The target is an SH3 domain-containing protein from Enterobacterales.

Target sequence: MIKKLLVLTLLFSSHVVANTDCRAIDEKAQEKATRFDSTDNGYTVTGKERSYFYTAPNEDCIKKQVFIIPGDKVNAYLDYNEYYYVMYFKKDGQQVEGWIKQEQLKPNDTGVAPK

Starting binder sequence: GVEEIIRKLKEEKDPAKATLLALAFIHSLSDKKAIKEIARFMIEENEKNIEKLKALIEEAEKDPSVPEEKQDELRRLKRFLVFIKFIFEDIVKQ

Modelled complex:
């Protein structure tokens, strides 16, 4: 007749996923990265798509709610593993910072510091 | 003069806004001595604020009532000031 099997344990086991430690990755990247010269660190977002910020230079560490668009300008500070650590200065005086993939940025011959 | 600019920078308590204001002043000036004087002031202020943030972060890490998000906010602000200090160091170096 009716067999009552508890399947709840199968649901819990299927949701265990290894966590990426984005803070530890970011801290290591900050230590190992090459530093930019502030007089020549201007970049422009290139291509046709949004450029997302990452909390660490790793695909799993994307901030899906935080992006800039082609033509936007940033200043890069660190170079690590195909990512730049950048700051985006908004017109209202706010700033956004994080890692962006290098392939999405083109140098624009400017710097945050004057020459 | 530069004394009035520094007075205005001292009035701004938000380190991010003070930085943007300092960069705006520096970009508007041609006197390299005045530019470097503003940059040296910003280095000193950022050093003071970085030390305060190190202490706050250390205390927050020991206190279980402080959320991880607040700790991360403090760490991001400290990092911002370190990079801003680099800008002013590069200016002074010229």
């Amino acid at each position: 007749m009716i067999k009552k099997l508890l399947v709840l344990t199968l649901l819990f086991s299927s949701h265990v996923v290894a966590n990426t430690d984005c803070r530890a990755i970011d801290e290591k990247a900050q230590e190992k990265a090459t530093r930019f010269d502030s007089t020549d660190n201007g970049y422009t977002v290139t291509g046709k798509e949004r450029s997302y910020f990452y909390t660490a230079p790793n695909e799993d560490c994307i901030k899906k709610q935080v992006f800039i668009i082609p033509g936007d300008k940033v200043n890069a500070y660190l170079d690590y593993n195909e990512y730049y650590y950048v700051m985006y200065f908004k017109k209202d005086g706010q700033q956004v910072e994080g890692w962006i993939k290098q392939e999405q940025l083109k140098p624009n011959d400017t710097g945050v510091a004057p020459k | 003069g530069v004394e009035e600019i520094i007075r205005k920078l001292k009035e701004e308590k938000d380190p991010a806004k003070a930085t943007l204001l300092a960069l705006a002043f520096i970009h508007s000036l041609s006197d390299k001595k005045a530019i470097k004087e503003i940059a040296r002031f910003m280095i000193e202020e950022n050093e003071k604020n970085i030390e305060k943030l190190k202490a706050l972060i250390e205390e927050a890490e020991k206190d279980p009532s402080v959320p991880e998000e607040k700790q991360d906010e403090l760490r991001r602000l400290k990092r911002f000031l370190v990079f801003i200090k680099f800008i002013f160091e590069d200016i002074v170096k010229q």

All structures and outcomes here are computed predictions, not laboratory measurements.

What happens when the starting binder takes the swaps S30D and I84Y? The mutant ranks higher and becomes the reference, the design on which further swaps are made and judged. Binder loop position 30 has no steady contact either way. On helix 4, Ile84 only grazes target Met87, whereas Tyr84 also brushes target Tyr77 and Phe89. The larger ring may suit this aromatic patch, though neither swap is tested alone.

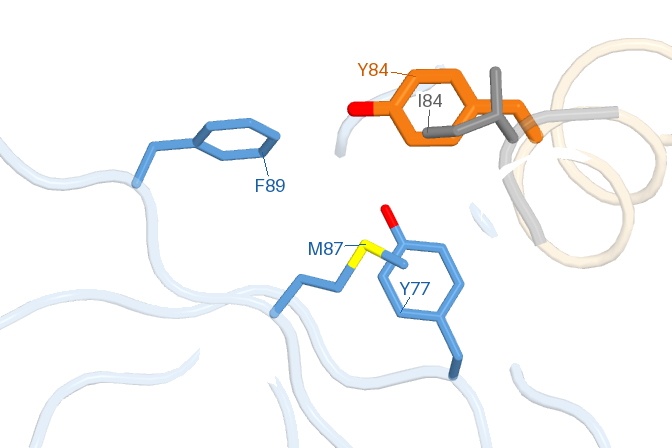
I84Y beside target Tyr77, Met87 and Phe89, with the old side chain gray, the new one orange and target residues blue. These views use one predicted model apiece and draw its polar contacts as dashes; the discussion ignores those that don't recur across predictions.

How does the reference respond to F86G and Q94D? The pair is predicted to be deleterious and is dropped. Binder Phe86 rests against target Arg35, and binder Gln94 hydrogen-bonds to the backbone of target Pro114; neither replacement holds a contact. Glycine may also loosen the helix.

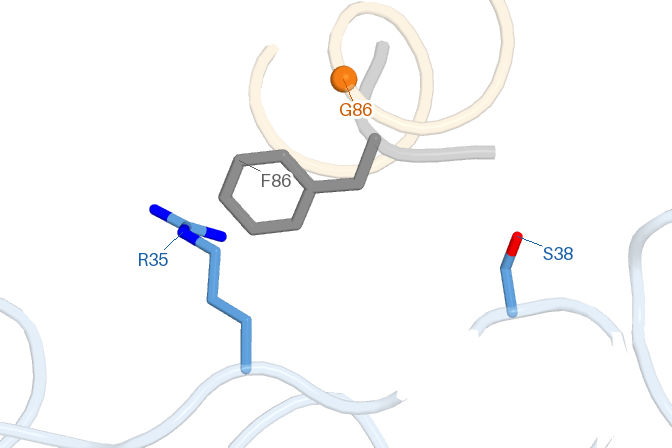
F86G near target Arg35 and Ser38.

What do R75W and R79S do to helix 4? This mutant ranks far lower, and no reliable complex is predicted. In the reference, binder Arg75 sits near the like-charged target Arg23, while binder Arg79 lies against target Tyr85 and hydrogen-bonds to it. Serine may be too short to cover that ring, or tryptophan too bulky for its site.

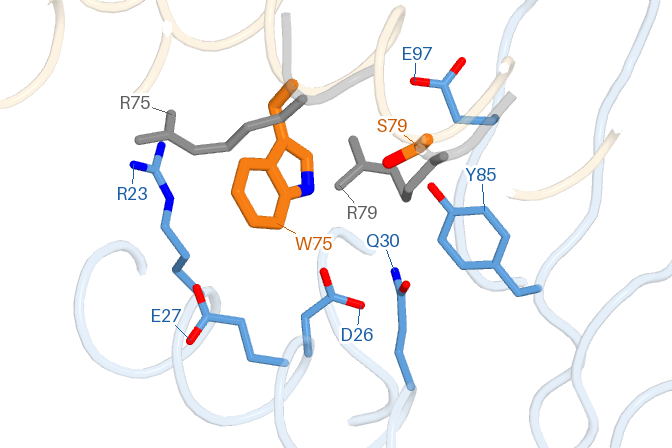
R79S and R75W among target Arg23, Gln30 and Tyr85.

Where do E68D and F86L leave the design? They are predicted to be neutral, so the reference stands. The shorter binder Asp68 gives up the salt bridge to target Arg23, while Leu86 keeps the packing and backbone hydrogen bond with target Arg35. Position 86 apparently does not need an aromatic ring.

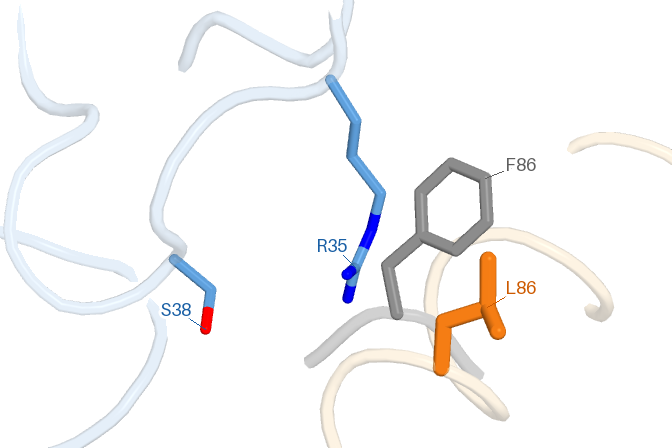
F86L next to target Arg35 and Ser38.

What about I87L with E89A? The combination is predicted to be strongly deleterious. Binder Ile87 nestles among target Ser38, Tyr77, Val112 and Ala113, and leucine loses Tyr77 from that set. Binder Ala89 cannot make the glutamate's salt bridge to target Arg35. That bridge also vanishes in the preceding neutral mutant, so side-chain shape at 87 is the likelier cause.

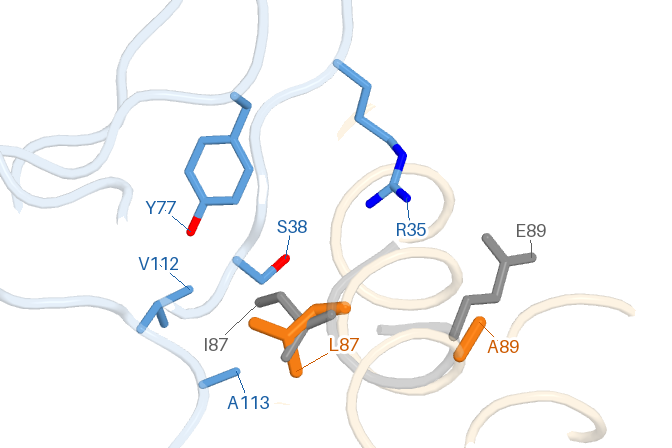
I87L and E89A with target Arg35, Ser38, Tyr77 and Val112.

How do L23Y and R75D fare? They rank far lower. Binder Asp75 turns a like-charge encounter with target Arg23 into a salt bridge, and binder Tyr23 hydrogen-bonds to the backbone of target Val112, which leucine only skimmed. These gains do not explain the drop. Losses elsewhere may matter: binder Glu68 gives up target Arg23, and binder Ile26 leaves target Pro114.

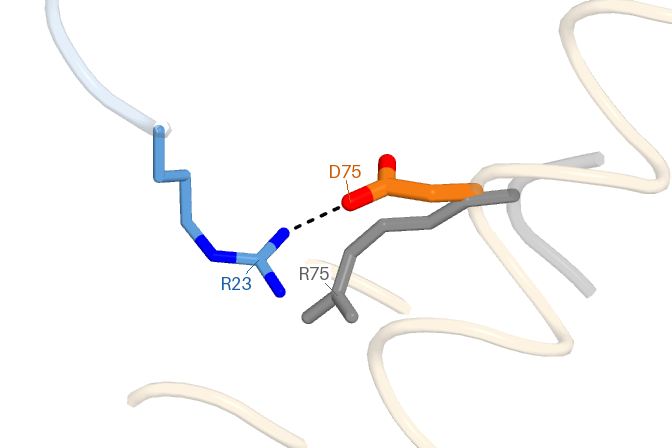
R75D beside target Arg23.

What follows from F86A and I87E? The prediction is strongly deleterious, with no dependable placement of the binder. Alanine removes the ring that leans on target Arg35, and glutamate brings a charge to where binder Ile87 meets target Tyr77, Val112 and Ala113. Burying a charge in that largely nonpolar spot is probably costly.

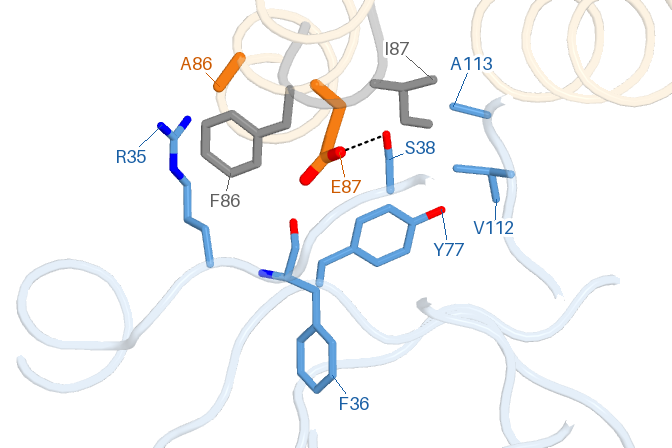
I87E and F86A near target Arg35, Tyr77, Val112 and Ala113.

What is the effect of H27N and F86S? It is predicted to be neutral, and neither swap is kept. On helix 2, binder Asn27 preserves histidine's hydrogen bond to the backbone of target Val112. Binder Ser86 loses the packing against target Arg35 but still hydrogen-bonds to it. Smaller polar residues seem adequate for both jobs.

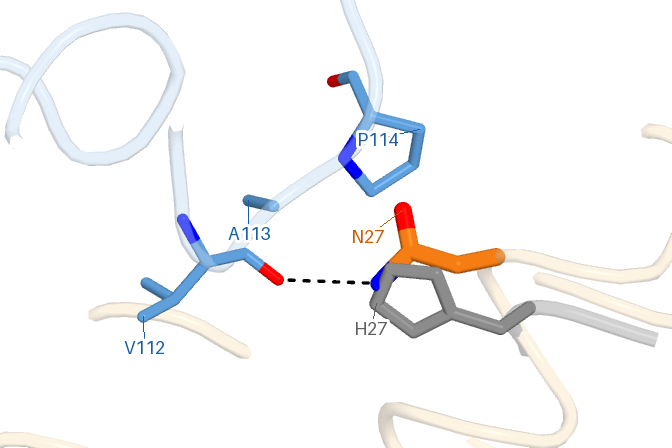
H27N alongside target Val112, Ala113 and Pro114.

How do R76A and Y84F compare with the reference? They rank lower. Binder position 76 only grazes target Glu97, before and after. Binder Phe84 settles against target Met87, Phe89 and Val112 but lacks tyrosine's light contact with target Tyr77. The missing hydroxyl may matter, as may a hydrogen bond lost between binder Asp90 and the backbone of target Ser38.

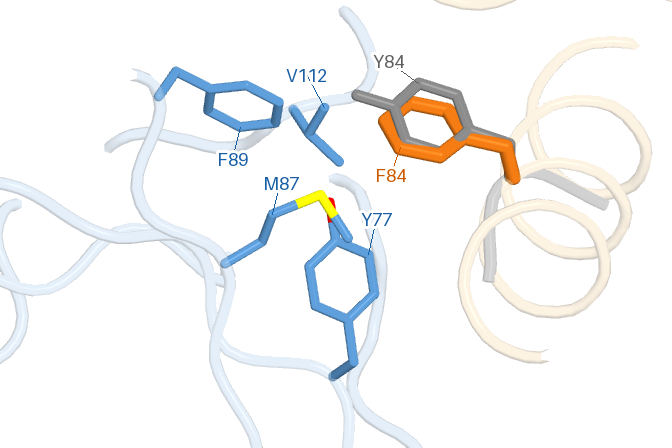
Y84F among target Tyr77, Met87, Phe89 and Val112.

What comes of R79L and F83I? The pair is predicted to be beneficial and joins the reference. Binder Leu79 gives up arginine's hydrogen bond to target Tyr85 and lies against both that ring and target Gln30. Binder Ile83 keeps target Tyr77 and Tyr85 while releasing Leu78 and Met87. Compact aliphatic side chains may fit this surface better, and binder Leu20 also regains target Phe89.

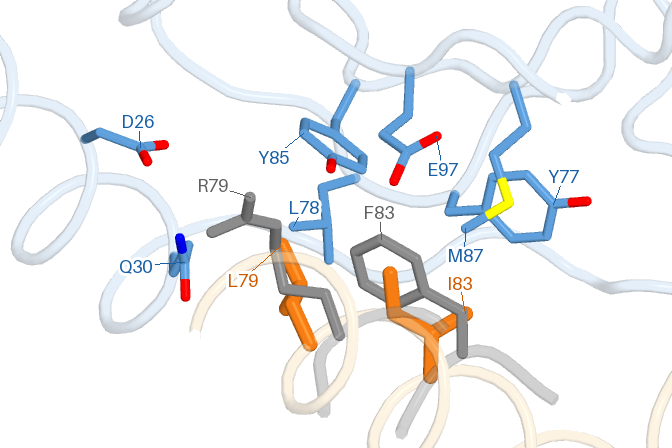
F83I and R79L facing target Gln30, Tyr77, Tyr85 and Met87.

How does this new reference take I83Y and I87T? The mutant ranks lower. Binder Tyr83 adds a hydrogen bond to target Gln30, and binder Thr87 adds one to target Ser38. However, binder Leu79 comes off target Tyr85, and binder positions 84 and 87 stop packing against target Tyr77. The polar bonds apparently fail to repay that loss.

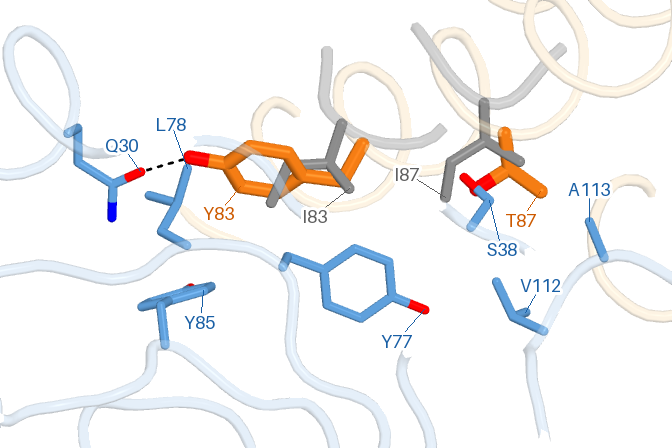
I83Y and I87T with target Gln30, Ser38, Tyr77 and Tyr85.

What if the swaps are F86E and I87S? They are predicted to be deleterious. Binder Glu86 stays against target Arg35 and gains a salt bridge to it. Binder Ser87 hydrogen-bonds to target Ser38 but loses isoleucine's packing with Ser38 and Tyr77, which suggests that nonpolar bulk is worth more here.

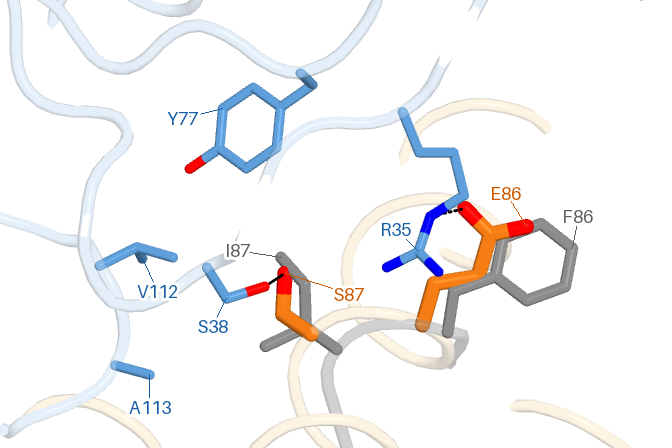
I87S and F86E near target Arg35, Ser38 and Tyr77.

Where does Y84F land when paired with F86D? It ranks lower. In the current reference, binder Tyr84 hydrogen-bonds to target Tyr77; phenylalanine cannot, and rests on target Met87 and Phe89. Binder Asp86 keeps target Arg35 and makes its own bond to Tyr77. Both mutants carrying Y84F fall behind, pointing to the hydroxyl without isolating it.

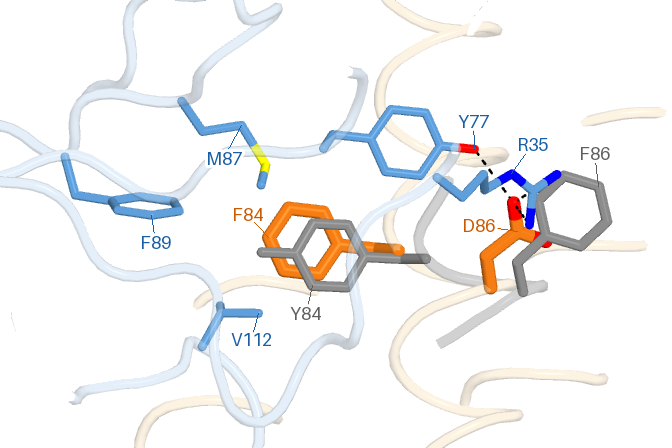
Y84F and F86D beside target Arg35, Tyr77, Met87 and Phe89.

What do the arginines of E68R and Y84R bring? Their effect is predicted to be deleterious. Binder Arg68 faces target Arg23 with a like charge where there was a salt bridge. Binder Arg84 keeps target Met87 and reaches Gln95 and Glu97, but abandons Tyr77. Either the repulsion or the lost tyrosine contact could be responsible.

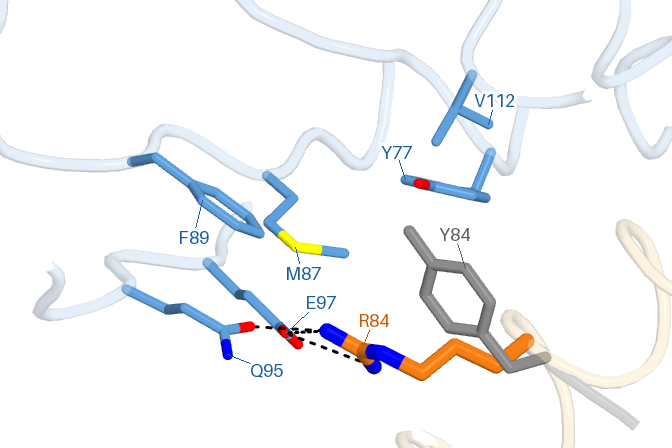
Y84R among target Tyr77, Met87, Gln95 and Glu97.

How do I26E and I87K turn out? They rank far lower, and the complex cannot be modelled with confidence. In the reference, binder Ile26 covers target Pro114, and binder Ile87 meets target Ser38 and Tyr77. Charged side chains, which favor water, are probably poor substitutes in these packed positions.

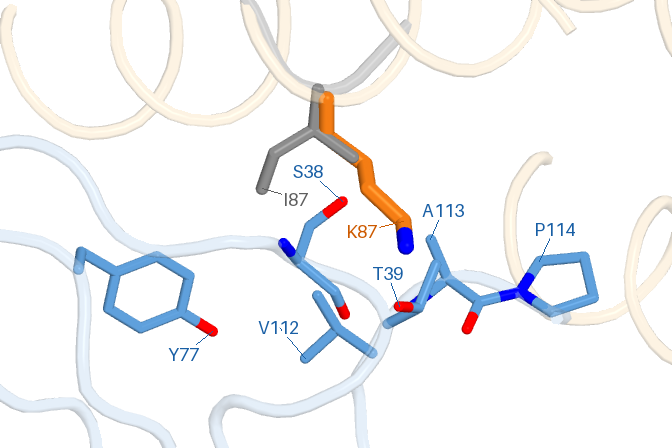
I87K, laid onto the earlier design's pose, near target Ser38, Tyr77 and Val112.

And L23N with F80K? This pair is predicted to be strongly deleterious. Binder Asn23 loses leucine's faint contact with target Val112. Binder Phe80 lies on target Met87, whereas lysine merely brushes target Gln95 and Glu97. Binder Leu20 and His27 also lose packing contacts, so removing these hydrophobic side chains may unsettle helix 2.

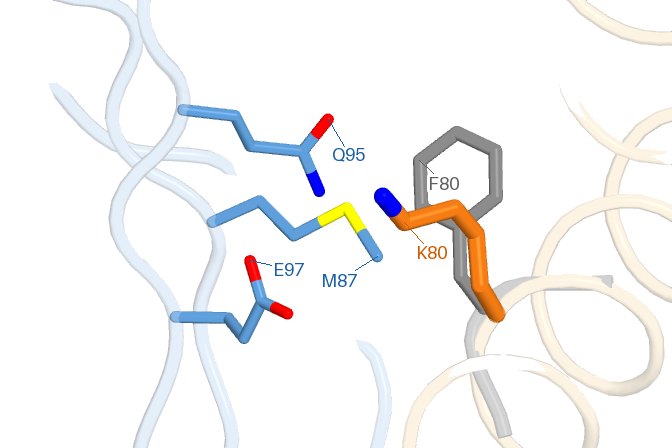
F80K next to target Met87, Gln95 and Glu97.

What results from A16V and I87V? The mutant ranks higher, and both swaps are carried forward. Binder position 16 only skims target Gln95 with either side chain. Binder Val87 keeps target Ser38 and trades Tyr77 for Val112, while binder Ile83 gains target Met87 and binder Tyr84 gains target Val112. Valine, branched like isoleucine but smaller, may let helix 4 sit more snugly.

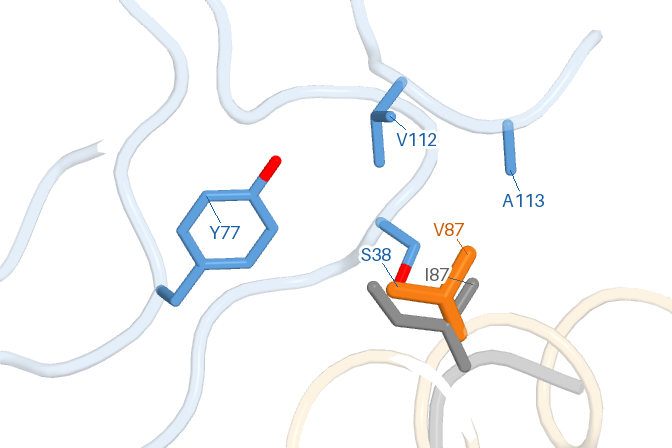
I87V among target Ser38, Tyr77, Val112 and Ala113.

What do the histidines of L20H and L79H change? They are predicted to be strongly deleterious and are not kept. Like the leucines they replace, binder His20 meets target Phe89 and binder His79 meets target Gln30 and Tyr85, with His79 adding hydrogen bonds. The contacts do not explain the fall, though partly burying polar rings may carry a cost.

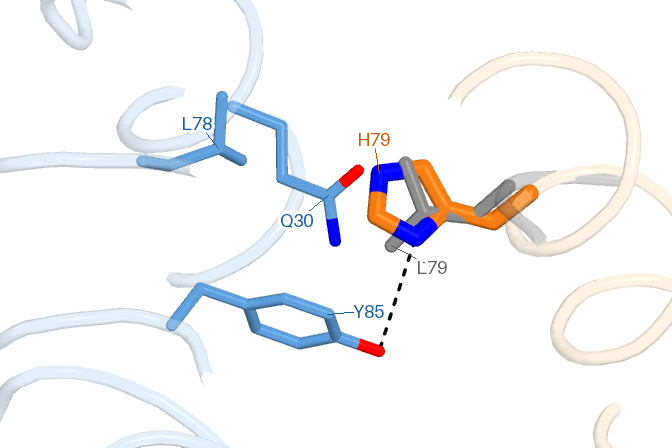
L79H beside target Gln30, Leu78 and Tyr85.

The best design of the series carries A16V, S30D, R79L, F83I, I84Y and I87V. It ranks far higher than the start, and its interface is predicted with confidence.

Final binder sequence: GVEEIIRKLKEEKDPVKATLLALAFIHSLDDKKAIKEIARFMIEENEKNIEKLKALIEEAEKDPSVPEEKQDELRRLKLFLVIYKFVFEDIVKQ

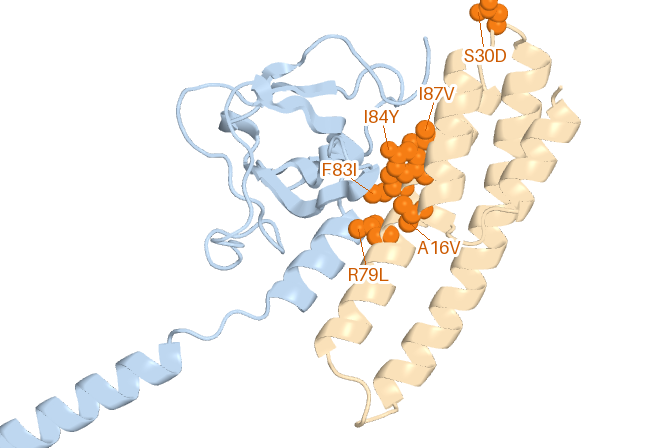
The whole final complex, with the target pale blue, the binder pale orange and side chains that differ from the start as orange spheres.

The predictions favor a binder whose helix 4 lays a mostly nonpolar face across target Tyr77, Tyr85, Met87 and Val112. On the binder, that means leucine at 79, phenylalanine at 80, isoleucine at 83 and a tyrosine at 84 that can hydrogen-bond to target Tyr77. Position 87 does best with valine or isoleucine; mutants with leucine, polar or charged residues there all rank lower. From helix 2, binder Leu20 and Ile26 cover target Phe89 and Pro114.

Around this core, binder His27, Asp90 and Gln94 hydrogen-bond to the target backbone at Val112, Ser38 and Pro114, respectively. The edge is more forgiving: binder position 27 accepts asparagine, and position 86, beside target Arg35, accepts leucine or serine. Because the swaps come in pairs, each preference is an inference. Overall, the predictions argue against putting charge in the packed core, and against trading nonpolar fit for an extra hydrogen bond or salt bridge.